# Substitutions in a nanobody directed at ribosomal protein bL21

The nanobody covers a surface of *Dictyoglomus turgidum* large ribosomal subunit protein bL21 built mainly from β-strands, where hydrophobic side chains lie alongside polar and charged ones. All structures and binding changes described here are computed, not measured.

Target sequence: MFVVVETGGKQYKVSVGSMVNVEKLKANVGDEVVLDKVLLVGKEDEVIIGQPYVEGAKVIAKVVRQDKYPKVIVFKFKRKKHYRRKYGHRQPYTQLSIKEIVLPH

Starting nanobody: ELQLVESGGGLVQAGGSLTVSCAASGRTFSIDMMGWSRQAPGKERELVAVIFRSGSTKYADTVKGRFTISRDNAKNTLYLQMNSLKPEDTAMYYCAAYGGAGFSANYWGQGTQVTVSG

This is the structural model for those sequences.
């Protein structure tokens, strides 16, 4: 069984026991979080597509890490002046351990 | 590393047909499932069709019987054939790819606009 869940404007295909890095959430390591924007449920021979969400479905996850990705260099290009701007950026993320997938009745 | 590029959008009259494409490049071997989503102005993004590595397909009820998702593995290209188009099908259409075990990253393309006029 797997689901596609949306958080932070991105979608993730997960199952119980998955580890996933998502857009940063306000939570402490060890906290339980609930992701309730479930777009799709895949279960054996059944697939349910939400419109846009599968009502009553949710993902229960534990926060295992709050960190940032390694530094990347971001280029900006302005066509009119052929200008490039370079600066460093480390994208924040929250690492979740998927503990439970709750399905509607 | 995985890149998705949608194309083939445009203006079409109600009742017409249109095919949109999504070219995938880079780390394509990790993809377990691909799909099409759409977002109309002021609406949430919704999944409309998915295709699995096995070739199995599933559709949202709002498009079932009108839309066909398919994949050309040799070209790493995903297609959405849209028939009997309605004004409510007007949206930006996005291709998505979902990884297998050990890959949780979600990949989106830039989208292609489909506009259906009555």
């Amino acid at each position: 069984m797997f689901v596609v869940v949306e958080t932070g404007g991105k979608q993730y295909k997960v199952s119980v026991g998955s580890m996933v890095n998502v857009e940063k959430l306000k939570a402490n390591v060890g906290d339980e979080v609930v992701l309730d924007k479930v777009l799709l449920v895949g279960k054996e021979d059944e697939v349910i597509i939400g419109q846009p969400y599968v009502e009553g479905a949710k993902v229960i996850a534990k926060v295992v890490r709050q960190d940032k990705y390694p530094k990347v260099i971001v280029f900006k290009f302005k066509r009119k002046k052929h200008y490039r701007r370079k600066y460093g950026h480390r994208q924040p993320y929250t690492q979740l351990s998927i503990k439970e997938i709750v399905l509607p009745h | 590393e995985l890149q998705l590029v949608e194309s083939g959008g445009g203006l079409v009259q109600a009742g017409g047909s249109l095919t949109v494409s999504c070219a995938a490049s880079g780390r394509t071997f990790s993809i377990d499932m691909m799909g099409w989503s759409r977002q109309a102005p002021g609406k949430e993004r919704e999944l409309v069709a998915v295709i699995f590595r096995s070739g199995s397909t599933k559709y949202a009820d709002t498009v079932k019987g009108r839309f066909t998702i398919s994949r050309d593995n040799a070209k790493n290209t995903l297609y959405l054939q849209m028939n009997s188009l309605k004004p409510e099908d007007t949206a930006m259409y996005y291709c998505a790819a979902y990884g297998g075990a050990g890959f949780s990253a979600n990949y989106w393309g830039q989208g292609t606009q489909v506009t259906v006029s009555g």

Numbering is sequential along each chain. Initially, binder M33, L47, V50, F52 and K58 cover the hydrophobic target residues F2, L39, L40 and V47. Binder Y98, N106 and W108 gather around target Q11, and binder D32 forms a salt bridge with target K13. Each mutant is compared with its parent sequence, the best design so far.

## 1. D32E+G102L+A105S

The predicted annotation for D32E+G102L+A105S is slightly affinity-reducing. Binder D32 pairs with target K13 in the parent sequence, while G102 and A105 in CDR3 have no stable partners. Glutamate preserves the charge, but the mutant cannot be placed reliably, so the cause is unclear. The starting sequence stays.

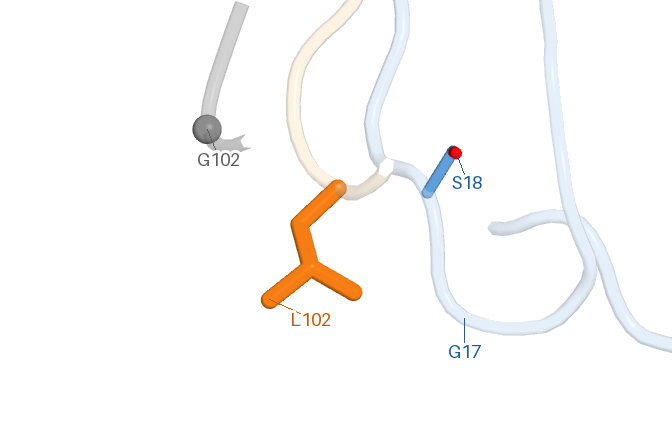
G102L near target G17 and S18, with the old binder laid onto the new pose, the old side chain gray, the new orange and target residues blue. Dashes in these pictures mark polar contacts in a single prediction; a bond that most other predictions lack is treated as absent in the text.

## 2. G102L+A105S+N106A

Judged against the parent sequence, G102L+A105S+N106A confers greatly improved predicted binding. Binder S105 now rests against target K10 and Y12, and A106 bonds backbone to backbone with target Q11, whose backbone N106 previously engaged. Binder L102 remains unengaged and M33 leaves target F2, but binder F103 gains target M19 and V20 and a main-chain hydrogen bond to N21.

A small residue at 106 may let CDR3 settle along the target strands, although no substitution is isolated. All three are carried forward.

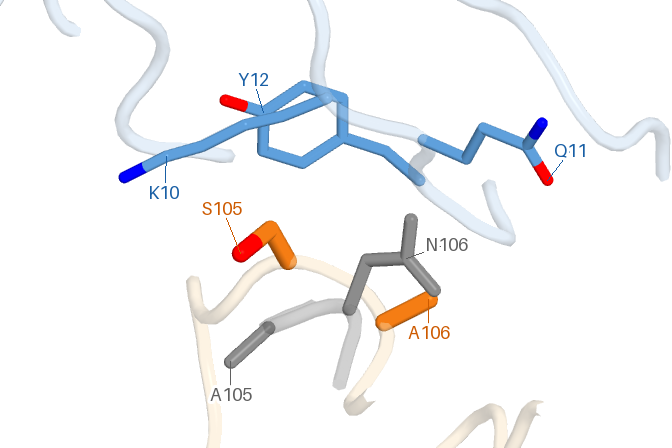
N106A and A105S with target K10, Q11 and Y12.

## 3. G99L+A101Y+A106N

The G99L+A101Y+A106N mutant is expected to lose much of its affinity. It enlarges two CDR3 residues that lack steady contacts and replaces the alanine paired with target Q11. Crowding of the loop is plausible, but no dependable pose confirms it, and the mutant is dropped.

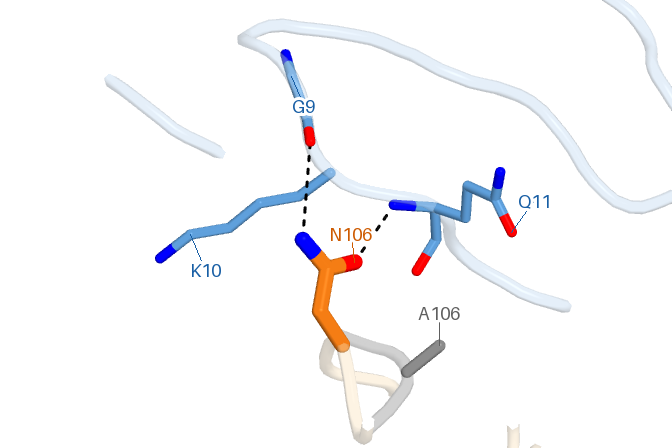
A106N with target G9, K10 and Q11.

## 4. M33I+F52W+S104I

If M33I+F52W+S104I is applied, binding is predicted to fall sharply. In the parent sequence, binder M33 meets target L40, binder F52 covers target F2 and V47, and binder S104 grazes target Y12. Branched or larger replacements may fit poorly despite being hydrophobic, though their placement is uncertain. None is kept.

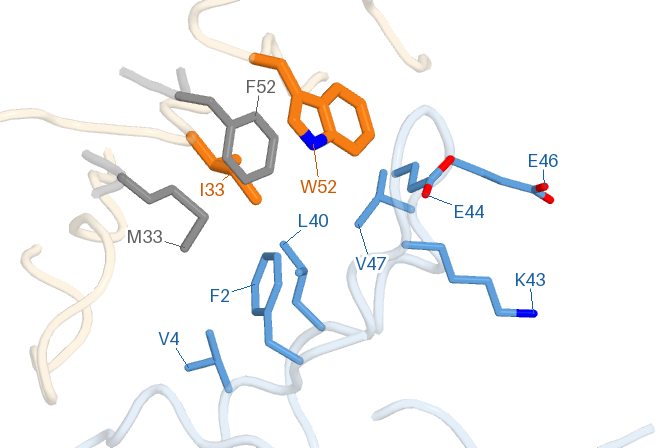
F52W and M33I amid target residues including F2, V4, L40 and V47.

## 5. F52L+K58Y+Y98G

F52L+K58Y+Y98G is modelled as a probable large impairment and is discarded. Binder F52 and K58 both contact target V47 beforehand, while binder Y98 lies against target V4 and K13 and hydrogen-bonds to Q11. Glycine offers neither ring nor hydroxyl, a possible explanation that the unresolved pose leaves open.

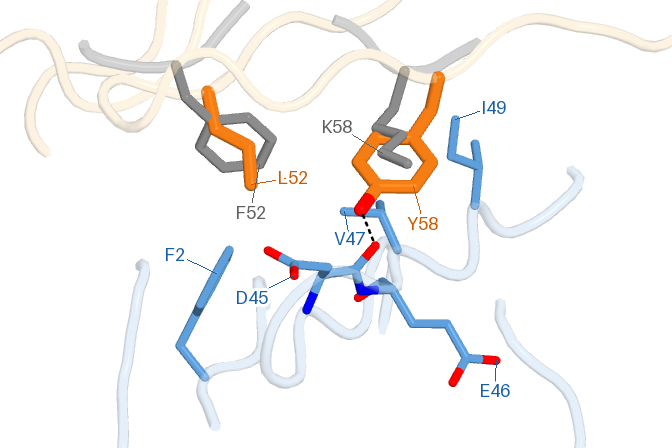
K58Y and F52L with target F2, D45, E46, V47 and I49.

## 6. Y59S+S105Q+A106H

Y59S+S105Q+A106H is annotated as strongly affinity-reducing in the prediction. Binder 59 still brushes target I49, and binder H106 still bonds to target Q11, though no longer backbone to backbone. Binder Q105 loses target K10 and Y12, and binder F103 loses target V20 and N21.

Larger residues at 105 and 106 appear to unseat CDR3, outweighing new contacts with target S18, I49 and Q51. The parent sequence stands.

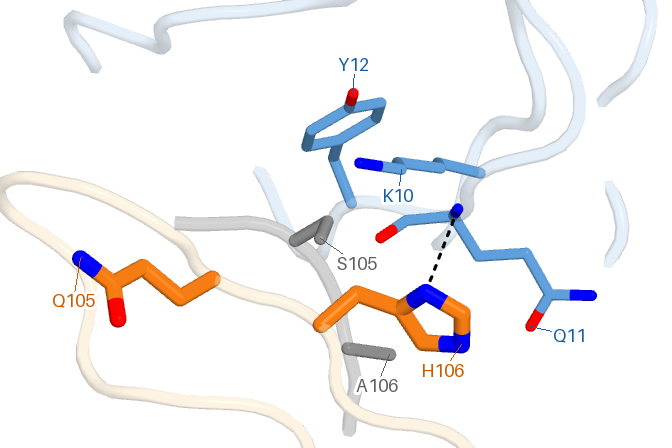
A106H and S105Q with target K10, Q11 and Y12.

## 7. D32E+F52L+K58Y+F103Y

Relative to the parent sequence, D32E+F52L+K58Y+F103Y confers slightly improved computed binding. Binder Y58 retains target V47, adds target E46 and hydrogen-bonds to the backbone of target D45. Binder L52 gives up target V47 and only skims F2, which binder M33 regains. Binder E32 keeps the salt bridge, and Y103 reproduces the phenylalanine's contacts.

The broader tyrosine surface at 58 may offset the smaller leucine. Tolerance of F52L+K58Y here also points to Y98G as the likely liability in mutant 5. All four substitutions are adopted.

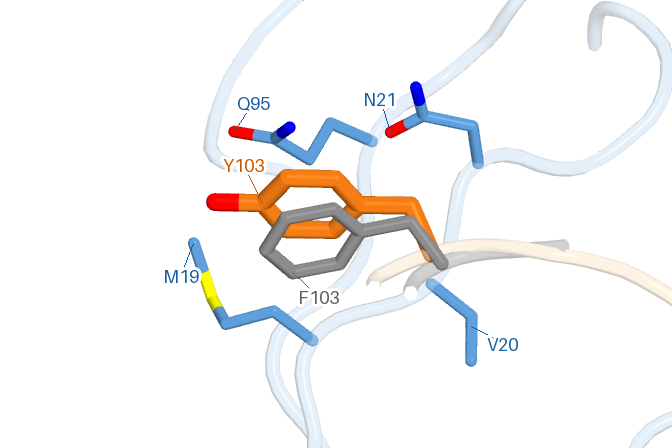
F103Y with target M19, V20, N21 and Q95.

## 8. S30G+G99F+A101G

The S30G+G99F+A101G mutant is predicted to gain a little affinity. None of these positions has a steady partner beforehand. Binder G30 stays free, while F99 lightly meets target K13 and binder G101 skims target M19 and V20.

The larger change is indirect: binder L102 takes over target M19, V20 and the N21 backbone bond from binder Y103, which now lies against target Y69. Moving a flexible glycine within CDR3 may permit this shift. The mutant becomes the parent sequence.

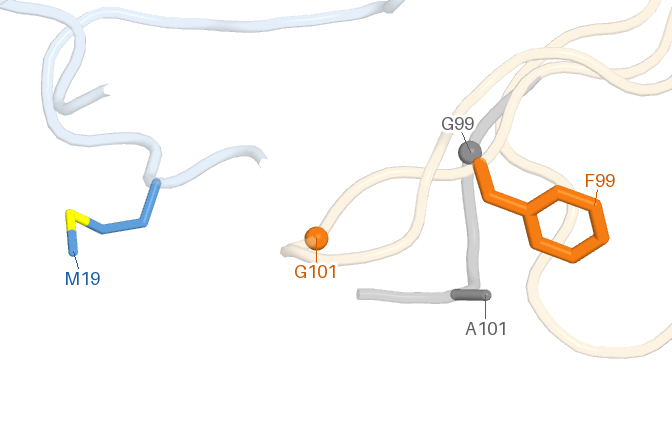
A101G and G99F near target M19, with the old binder laid onto the new pose.

## 9. Y58K+Y98L+A106D

With Y58K+Y98L+A106D applied, modelled binding drops steeply. The binder loses the ring lying on target E46 and V47 and the tyrosine bonded to target Q11, and acquires a charge beside that glutamine. Any of these could be costly, but no trustworthy pose distinguishes them. The mutant is set aside.

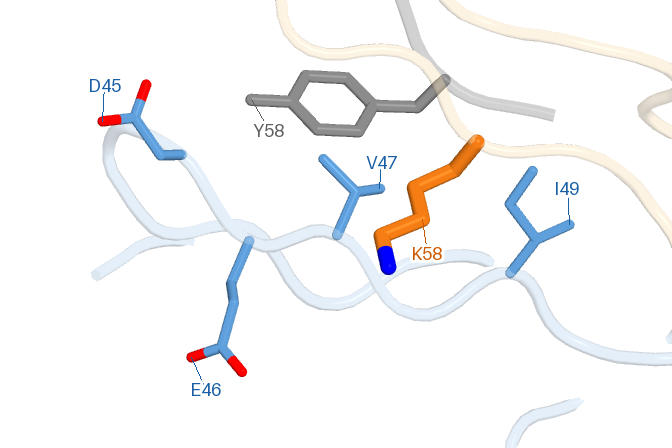
Y58K with target D45, E46, V47 and I49.

## 10. E32D+Y58K+L102G+A106N

For E32D+Y58K+L102G+A106N, the prediction is a probable major impairment. Binder D32 and N106 preserve the bonds to target K13 and Q11, and binder K58 trades target E46 for a bond to the D45 backbone. Binder G102 bonds to the backbone of target M19 but lacks leucine's contacts with target V20, N21 and Q95, while binder V50 and A60 leave target I49. Lost packing seems to outweigh the hydrogen bonds, and the parent sequence stays.

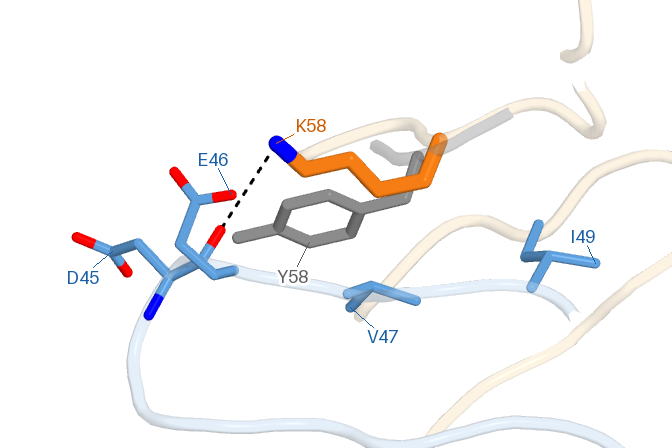
Y58K beside target D45, E46, V47 and I49.

## 11. M33L+Y58F+G101F+L102N

The computed annotation for M33L+Y58F+G101F+L102N is strongly affinity-reducing. The substitutions alter binder M33 at target K13 and L40, binder Y58 at target E46 and V47, and the CDR3 segment along target M19 to N21. Without a credible pose, the contacts cannot explain the loss. Nothing is carried forward.

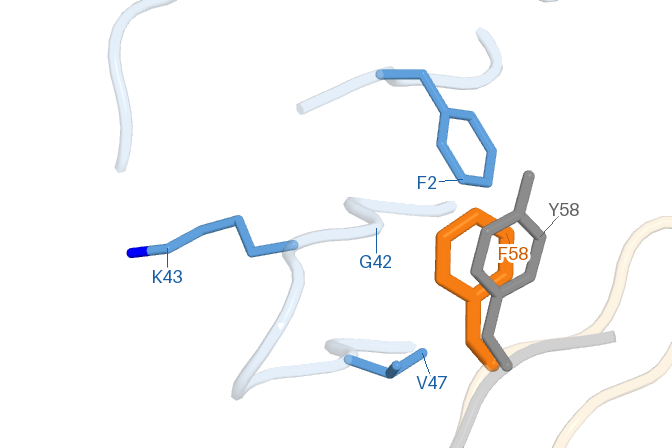
Y58F near target F2, G42, K43 and V47, with the old binder laid onto the new pose.

## 12. T28I+Y58R+G101V+L102S

Compared with the parent sequence, T28I+Y58R+G101V+L102S confers greatly diminished predicted binding. Binder I28 and V101 have no stable partners, and R58 keeps target V47 but exchanges target E46 for a D45 backbone bond. Binder S102 only grazes target M19 and V20, where binder Y103 returns. Reduced packing at target K13 and I49 may contribute, and the mutant is not retained.

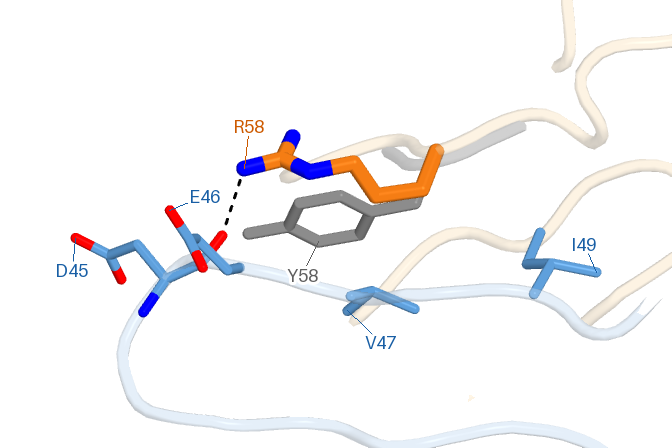
Y58R with target D45, E46, V47 and I49.

## 13. L52F+L102S+Y103F

The L52F+L102S+Y103F mutant is expected to lose a great deal of affinity. Binder F52 again covers target F2 and V47, and binder F103 moves from target Y69 to M19. Binder S102 replaces leucine's packing with hydrogen bonds to target S18 and the K13 backbone. Meanwhile binder E32 loses its salt bridge and binder E44 approaches the like-charged target E6, suggesting poorer electrostatics. The parent sequence remains.

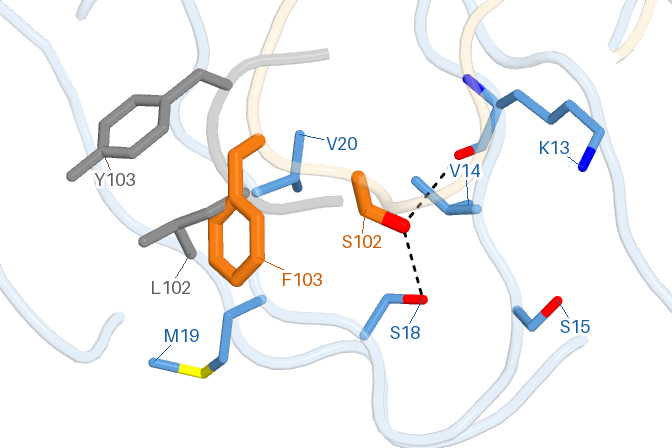
L102S and Y103F near target K13, S18, M19 and V20, with the old binder laid onto the new pose.

## 14. Y59W+Y103T+S105W+A106N

If the binder receives Y59W+Y103T+S105W+A106N, predicted binding goes far down. Binder Y59 is marginal at target I49, but binder 103, 105 and 106 engage target Y69 and the strand from K10 to Y12. Tryptophan may be too large for serine's place, although the pose is too uncertain to tell. The mutant is dropped.

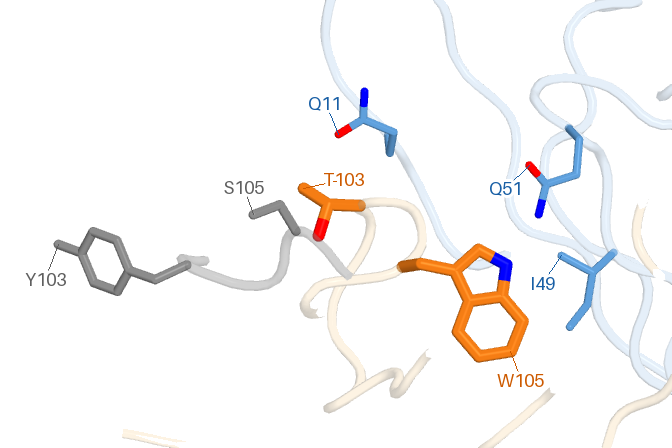
S105W and Y103T with target Q11, I49 and Q51, the old binder laid onto the new pose.

## 15. Y58R+G101Q+S105Y

Y58R+G101Q+S105Y is computed to be a probable severe impairment. It removes the ring at target E46 and V47, the glycine near target M19, and the serine against target K10 and Y12. Bulk at binder 105 is again a suspect, but no reliable arrangement emerges. The parent sequence is kept.

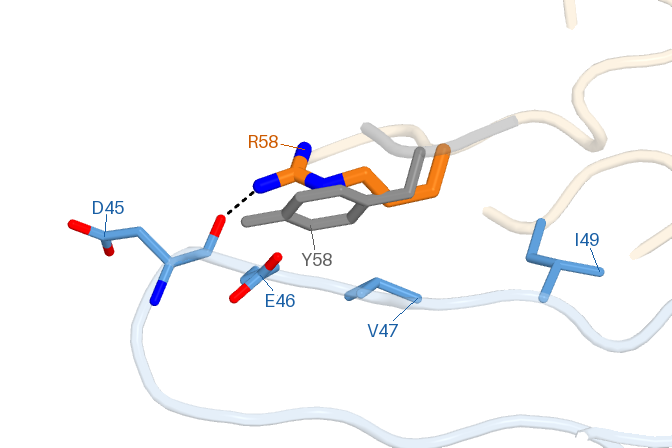
Y58R beside target D45, E46, V47 and I49.

## 16. Y58H+G101W+L102N

Y58H+G101W+L102N is predicted to be roughly affinity-neutral. Binder H58 keeps target V47 but not E46, and binder W101 has no steady partner. Binder N102 and Y103 both contact target M19 and bond to its backbone, while binder D61 gains a bond to target Q51. These may compensate for leucine's lost contacts and for reduced packing at target K13 and I49. The parent sequence is unchanged.

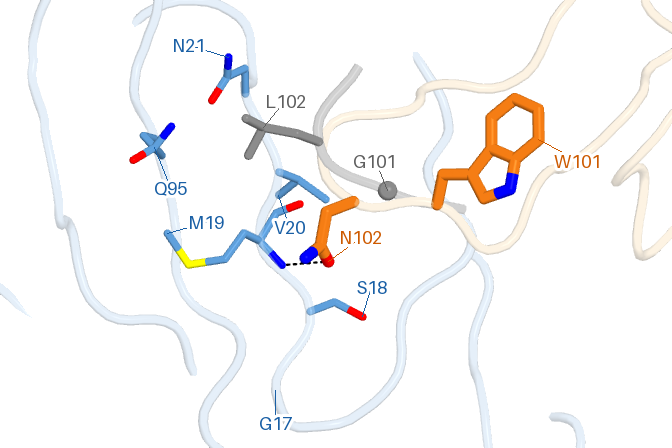
L102N and G101W with target G17 to N21 and Q95.

## The resulting design and the target's preferences

The best design is mutant 8, which accumulates S30G+D32E+F52L+K58Y+G99F+A101G+G102L+F103Y+A105S+N106A. Its interface is confidently modelled, and its predicted binding is far better than at the start.

Final sequence: ELQLVESGGGLVQAGGSLTVSCAASGRTFGIEMMGWSRQAPGKERELVAVILRSGSTYYADTVKGRFTISRDNAKNTLYLQMNSLKPEDTAMYYCAAYFGGLYSSAYWGQGTQVTVSG

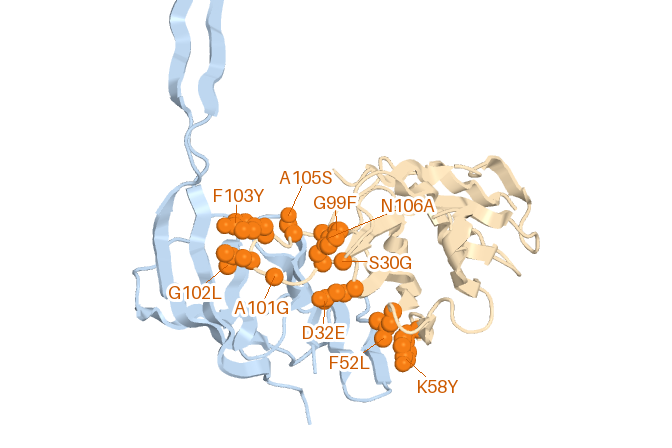
The whole final complex, with the target pale blue, the binder pale orange and side chains differing from the start as orange spheres.

The predictions favor a CDR3 lying closely along the target strands: small residues at binder 105 and 106 against target K10 to Y12, tyrosine at binder 98 beside target Q11, and leucine at binder 102 on target M19 to N21. That last strand also accepts an alternative arrangement using binder N102 and Y103. Elsewhere they favor an acidic binder residue 32 opposite target K13, tyrosine or perhaps histidine at binder 58 over target V47, and hydrophobic binder M33, L47, V50 and A60 across target L39, L40 and I49.

They disfavor combinations that enlarge binder 105 or 106, remove Y98, or shrink L102 to glycine or serine. Because every mutant carries several substitutions, each single-position preference remains an inference.